# Shaping a minibinder for a bacterial TIR domain

A tryptophan sits in a loop of the TIR domain-containing protein from SAR202 cluster bacterium JH545, a broad aromatic ring in a largely polar neighborhood. That patch was the site for a 66-residue minibinder. All structures and binding effects described here were computed, and only experiments could confirm them.

Target sequence: MAKAGVRLFVSFEYDQDLQNARNFVTQARGRGYARPILDNSLNEERRSQDSAWMKKARHLIRGSDIVVIILGPDTHNAPGVAKEIQVAVELNKKIIQIRPQGSTYSGHPNLKSQVLVWRWKNLDPVLQPIPTTRQHR

Starting binder: DPVEVIELFEKLYKKAKKDGDLKALKKFKKQAKKFRKKVKDDKKARNQMQGIVQLFKVAIDDLKDQ

Computed backbone of the complex, before any changes:
Amino acid sequence: MAKAGVRLFVSFEYDQDLQNARNFVTQARGRGYARPILDNSLNEERRSQDSAWMKKARHLIRGSDIVVIILGPDTHNAPGVAKEIQVAVELNKKIIQIRPQGSTYSGHPNLKSQVLVWRWKNLDPVLQPIPTTRQHR
Amino acid sequence: DPVEVIELFEKLYKKAKKDGDLKALKKFKKQAKKFRKKVKDDKKARNQMQGIVQLFKVAIDDLKDQ
């Protein structure tokens, strides 16, 4: 599996899903994904109101290949996630949404992108860069 | 303060995952879910235990998918 060089930005609701987001980063790093990016310095409300944080988030998303949304009970109401989704859409980034096994969390209301169960057999094929066959004529 | 119990589950997870011990992972997942219910009114502990249950779920799935 060609995982080297794929940069993941992890978006999540800070008050509920921080530990799941940390777990995702650790698991992804152990599977060879390039340093998954997680900024956990502020709670959810302050993240969305902090202009320095939003500038940093925009910079990190611009440098990422895929934005991963960790779905949880309050993701749909998370201002920081909504802002990060807005940036990812503006920058035309690939967005993947994942939910824990056994959960019934639906995708974020602002997104139509794929929702996957958090099972690495399912995630690894989707967390790949676009196949190079599309670049060949 | 449930910190000591949370740390114990983390140690149990690491060993059972390293050993590939599916039966232990399933047992510890079940025990972790029970403790998560016990701390449901402590938001910090509940969220930490949610993460620990997720660790067990993923490790179990990874072993099954090999």

The tryptophan is the target's W118, and the binder's third helix lay across it. At one end of the contact, binder N47 met target D15 and Q16. In the middle, binder G51 and L55 faced target N23, Q54 and V58 rested against W118, and K57 reached target Q101. At the other end, the binder's D61, D62 and D65 faced the target's basic R31, R119 and K121.

A script chose one swap at a time, and each candidate was compared with the best design so far.

## The basic edge and the middle of the helix

The first candidate, D65R, was computed to be strongly unfavorable. The binder's aspartate had formed a salt bridge with target R119 and leaned against K121. With arginine there, the binder could not be placed reliably on the target. Putting a positive charge beside those basic residues probably turned an attraction into a repulsion.

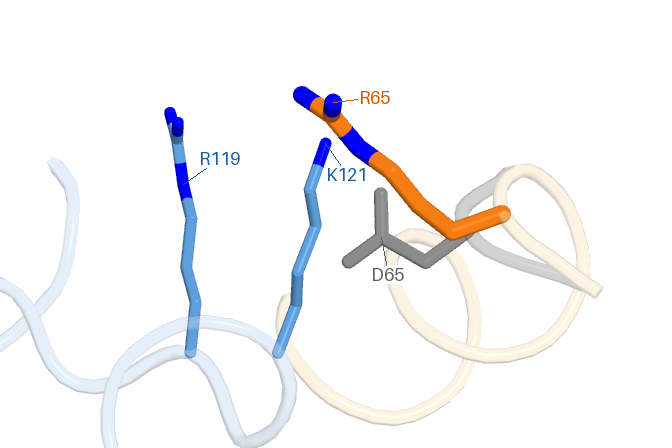
D65R beside target R119 and K121, with the old side chain in gray, the new one in orange and target residues in blue. Each close-up shows one of several predicted models, with close polar atoms joined by dashes; the description keeps to bonds found in a majority of the models.

L55F also came out as strongly unfavorable in the computation. The leucine had rested against N23, on a target helix, and the phenylalanine version yielded no trustworthy arrangement of the complex. There were thus no new contacts to inspect, though a rigid ring may be harder to fit against this polar surface than a more pliable chain.

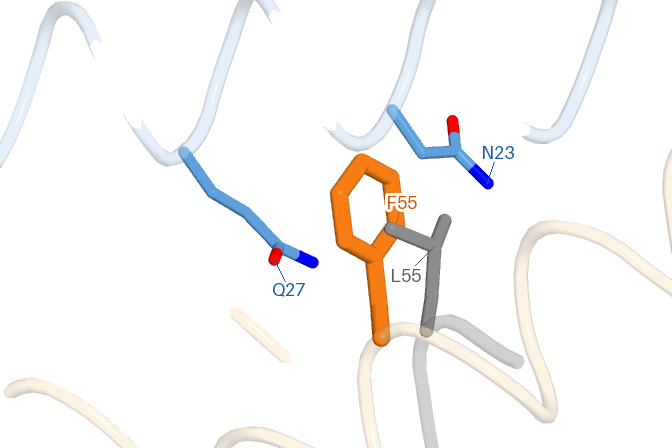
L55F with target N23 and Q27.

For D65S, the computed effect was again strongly unfavorable. Serine only grazed target K121, and the salt bridge to R119 was gone. Since serine brings no opposing charge, the result suggests that the starting design depended on the acid's attraction to this edge.

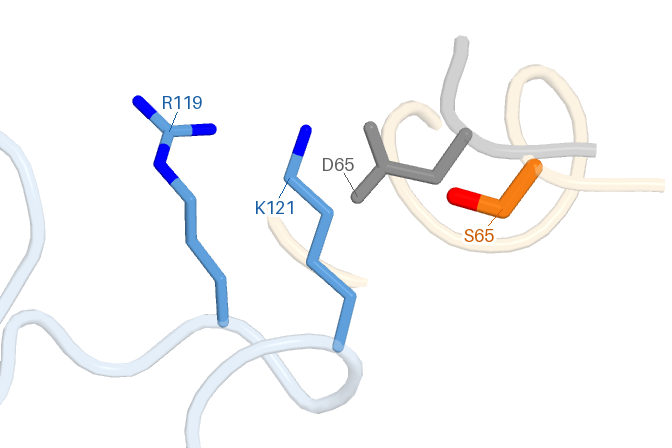
D65S with target R119 and K121.

V58N was computed to be unfavorable by a wide margin. The valine had nestled against target Q27 and W118. Asparagine instead made hydrogen bonds to Q27 and the W118 backbone, and binder Q54 gained a bond to that backbone too, but D65 lost hold of R119 and K121. New hydrogen bonds need not be a net gain: polar groups must shed water to form them, and these may have been poor compensation for the nonpolar contact and salt bridge.

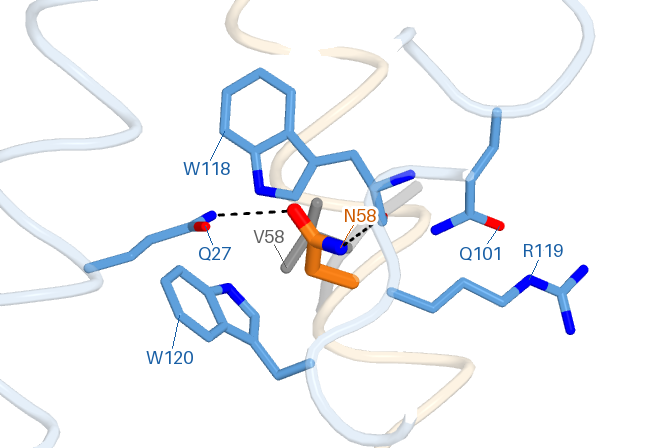
V58N among target Q27, Q101, W118, R119 and W120.

The computation judged V58L strongly unfavorable as well. Valine's fit against target Q27 and W118 gave way to a complex too uncertain to interpret. Leucine is also hydrophobic but is longer and branches farther out, so the position seemed to care about shape as well as chemistry.

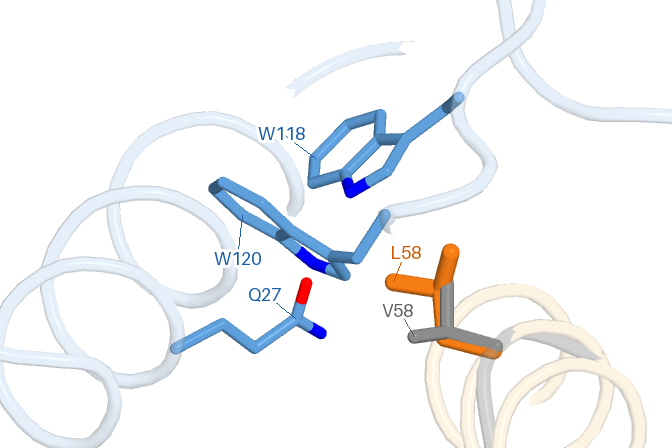
V58L laid onto the earlier design's pose, with target Q27, W118 and W120.

## Around the target's D17 and W118

Q50R was computed to be favorable. The binder's glutamine had only brushed target N20. Arginine formed a salt bridge with D17, donated a hydrogen bond to the Q16 backbone and lay against P73. Its length and charged tip probably let an underused position reach a complementary acid. This candidate became the best design so far.

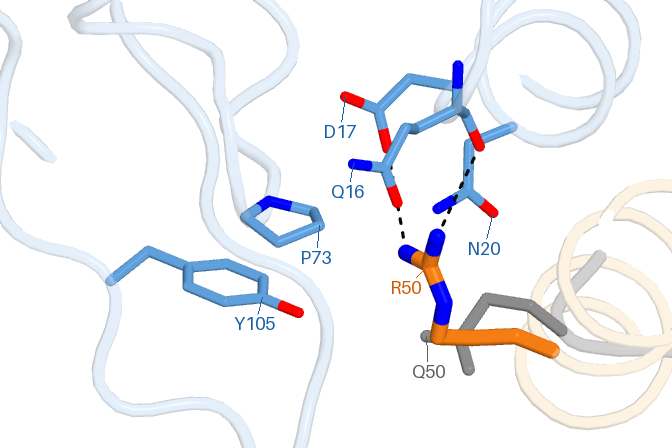
Q50R with target Q16, D17, N20, P73 and Y105.

Tried on top of R50, V58N was computed to be strongly unfavorable once more. Valine's contact in this design was with target W118, and with asparagine no dependable binding position emerged. The anchor at R50 apparently could not make up for a polar amide next to the tryptophan.

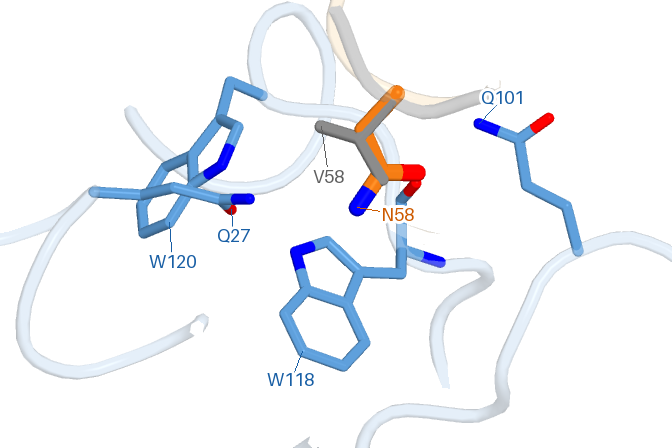
V58N laid onto the earlier design's pose, with target Q27, Q101, W118 and W120.

The R50V candidate had an unfavorable computed effect. Valine kept no consistent contact with the target, giving up the arginine's links to Q16, D17 and P73. A short, uncharged side chain presumably could neither span the gap nor pair with the acid, and R50 stayed.

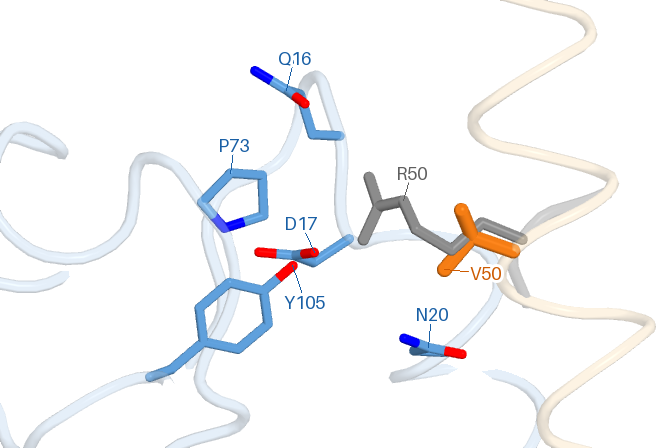
R50V with target Q16, D17, N20, P73 and Y105.

## The Q101 loop and nearby arginines

D61F was computed to be roughly neutral. The aspartate had hydrogen-bonded to target Q101 and rested against R119, while phenylalanine lay against both without the hydrogen bond. The ring's broader surface may have offset the lost polar interaction. With no clear gain, D61 was kept.

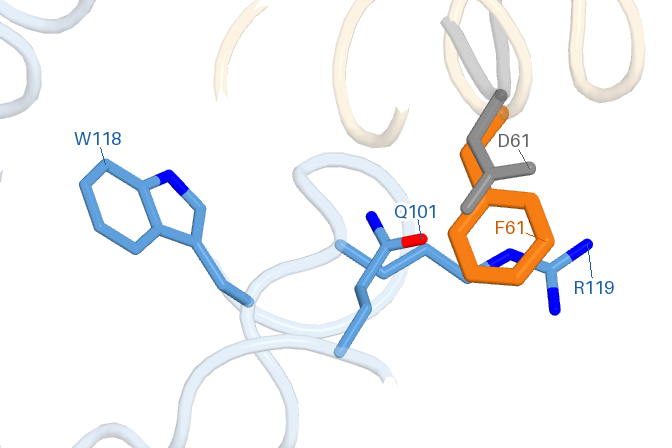
D61F with target Q101, W118 and R119.

With K57Y, the computed effect was favorable. Lysine and tyrosine both rested against target Q101, and the contact differences lay elsewhere. Binder R46 gained a hydrogen bond to Q16, Q54 gained one to the W118 backbone, and V58 shifted its contact from W118 to Q27. Meanwhile, the G51 backbone lost its bond to N23, and D65 lost its salt bridge to R119.

A flat ring against the loop may have seated the helix a little differently, though such mixed changes do not single out a cause. Y57 joined R50 in the best design so far.

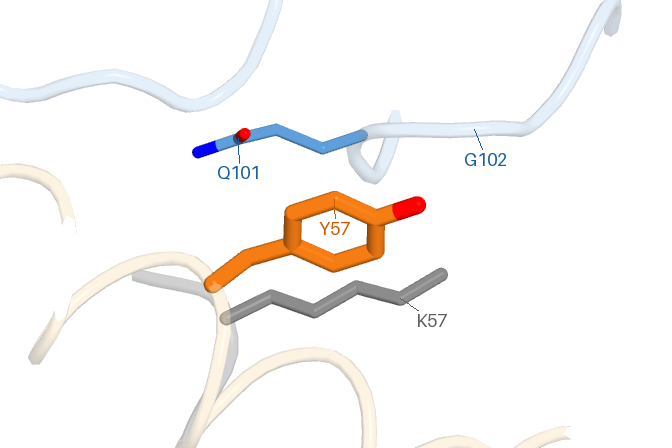
K57Y with target Q101 and G102.

D62E made no appreciable computed difference. Both acids formed a salt bridge with target R31, whose long, flexible side chain could presumably accommodate either reach. The binder retained D62.

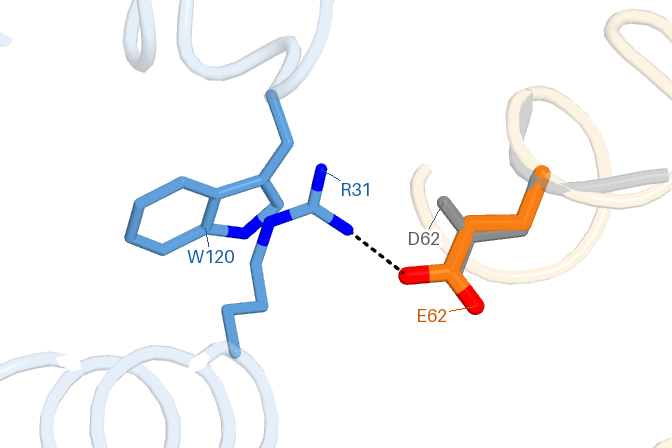
D62E with target R31 and W120.

## Facing the N23 helix and the W118 loop

L55Y was computed to be unfavorable. Tyrosine kept the leucine's contact with target N23 and added Q27, and the G51 backbone regained its hydrogen bond to N23. Farther along the binder, however, N47 lost a hydrogen bond to target Q16. Taken with the phenylalanine result, this suggests that a ring at position 55 disturbs how the helix sits, even when it touches more of the target.

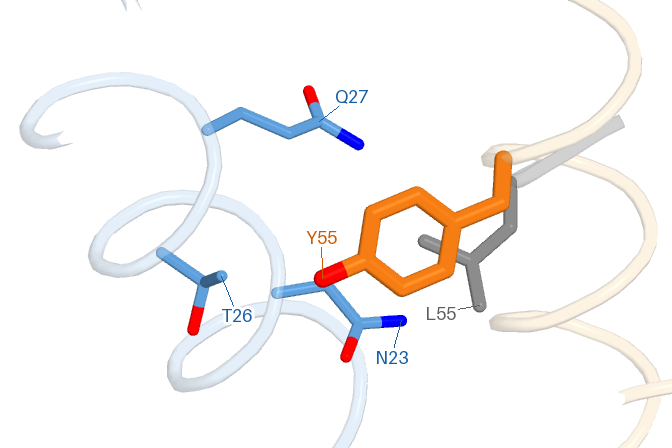
L55Y with target N23, T26 and Q27.

The computation also rated G51F unfavorable. Glycine had made only glancing contact with target Q19, N20 and N23. Phenylalanine pressed against Q19 and N23, while binder N47 lost its hydrogen bond to the D15 backbone. Where two helices pass this closely, a large ring may act as a wedge.

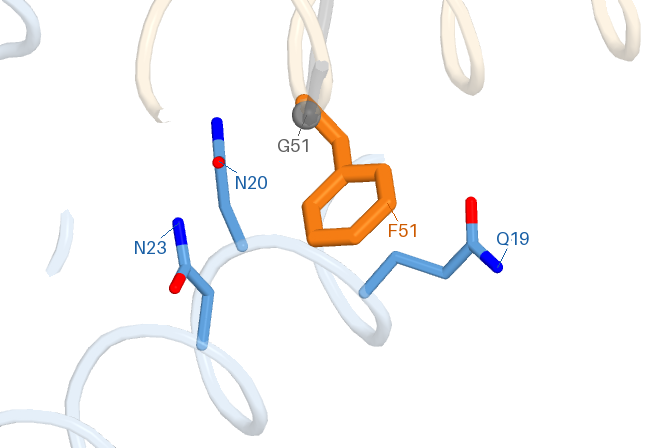
G51F with target Q19, N20 and N23.

Q54L proved strongly unfavorable in the computation. The glutamine had done two jobs, lying against target P100 and W118 while hydrogen-bonding to the backbones of Q101 and W118. Leucine kept the packing and added N20, but its side chain cannot form hydrogen bonds. Binder R46 and N47 also lost their bonds to Q16 and the D15 backbone, respectively. The amide probably helped hold the helix in register, something hydrophobic contact alone did not replace.

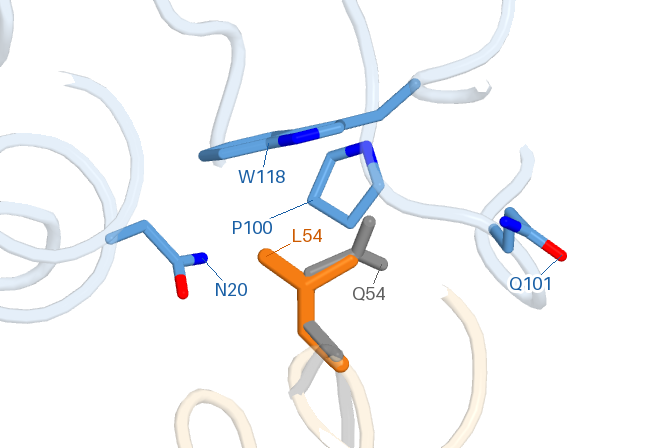
Q54L with target N20, P100, Q101 and W118.

## The binder's two ends

P2V was computed to be about neutral and was not kept. Position 2 lies at the start of the binder's first helix, and neither proline nor valine made lasting contact with the target, so there was little at the interface for the swap to alter.

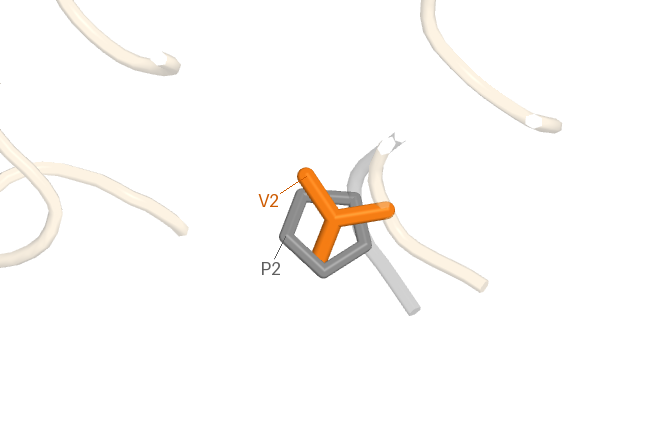
P2V, with no target residue close enough to be drawn.

Near the other terminus, D65E left the computed outcome essentially unchanged. The aspartate, by now without its salt bridge, rested against target K121, whereas glutamate only skimmed K121 and R31. Unlike the earlier arginine and serine, glutamate preserved the negative charge, which may matter more here than any particular contact, although those swaps were made in a different background. D65 remained.

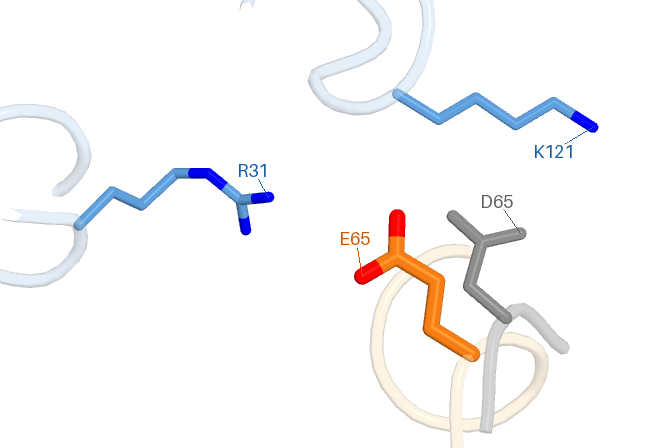
D65E with target R31 and K121.

## The target's D17 to N23 stretch

G51S was computed to be favorable. In place of glycine's faint contacts with target Q19, N20 and N23, serine settled against Q19 and N20. Binder N47 lost its bond to the D15 backbone, just as with G51F, so that loss cannot explain the opposite outcomes. Size is the likelier reason: serine could fill a narrow, polar gap without crowding it, and it is also somewhat more comfortable in a helix than glycine. S51 was carried into the best design so far, alongside R50 and Y57.

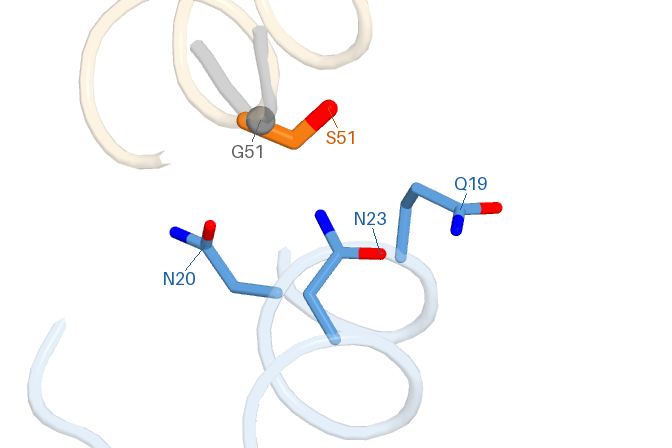
G51S with target Q19, N20 and N23.

Reversing the charge with R50E was computed to be unfavorable. The arginine had engaged target D17, P73 and the Q16 backbone, and in this design it also hydrogen-bonded to Y105. Glutamate lay against Y105 and kept a hydrogen bond to it, but lost the rest. An acid near D17 would be expected to face repulsion. With glutamine, valine and glutamate all behind arginine, this position seemed to want both reach and positive charge.

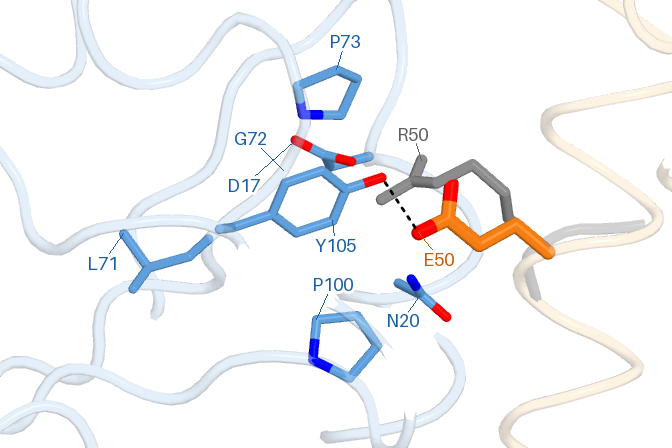
R50E among target D17, N20, L71, G72, P73, P100 and Y105.

For L55K, the computation showed no clear change. Lysine rested against target N23 as leucine had, and the S51 backbone gained a hydrogen bond to that residue. Binder Q54 switched partners, leaving P100 and the Q101 and W118 backbones to bond with N23 and Q27. Those gains and losses may have balanced, with lysine's flexible chain fitting where the aromatic rings had struggled. L55 was retained.

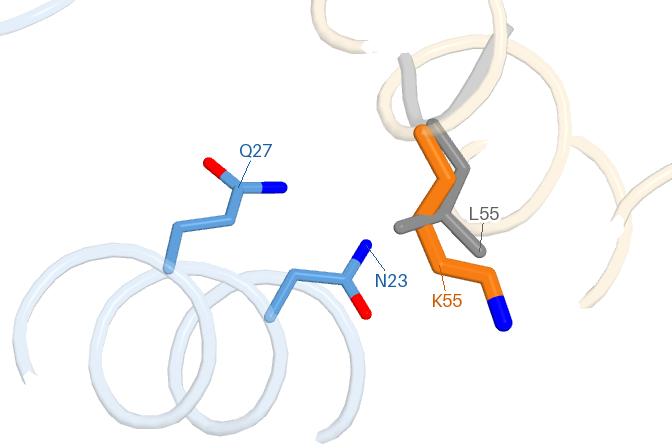
L55K with target N23 and Q27.

## The whole interface

The best design overall combined Q50R, G51S and K57Y. Together, these swaps were computed to be strongly favorable relative to the start, and the interface was predicted with confidence.

Final binder: DPVEVIELFEKLYKKAKKDGDLKALKKFKKQAKKFRKKVKDDKKARNQMRSIVQLFYVAIDDLKDQ

All the contacts came from the third helix. Binder K43, R46 and N47 gathered around target Q16, and R50 linked Q16, D17, P73 and Y105. S51 and L55 lined the target helix at Q19, N20 and N23, while Q54 bridged the Q101 and W118 loops. Y57 lay against target Q101, V58 sat against Q27 and W120, and D61 both hydrogen-bonded to Q101 and formed a salt bridge with R119.

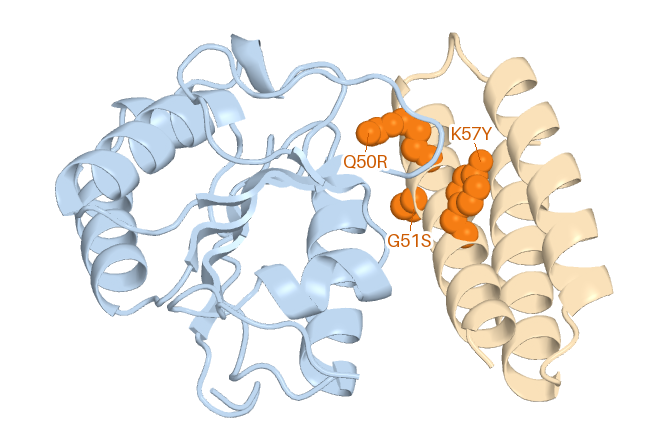
The final complex, with the target in pale blue, the binder in pale orange and the side chains that differ from the start as orange spheres.

## What this target wants

The predictions favor a helix anchored by a long, positive side chain at position 50, facing target D17, and by a glutamine at 54 that can both pack against the loops and hydrogen-bond to them. They favor a small residue such as serine at 51, tyrosine over lysine at 57 beside target Q101, and a compact valine at 58. Position 55 tolerated either leucine or lysine.

Toward the target's basic edge, the predictions support keeping an acid at binder position 65. Aspartate and glutamate served about equally there and at 62, although neither position was among the final design's main contacts. Position 61 accepted phenylalanine as well as aspartate.

The changes the predictions argue against are aromatic rings at 51 and 55, leucine at 54, leucine or asparagine at 58, a short or acidic residue at 50, and removing or reversing the charge at 65.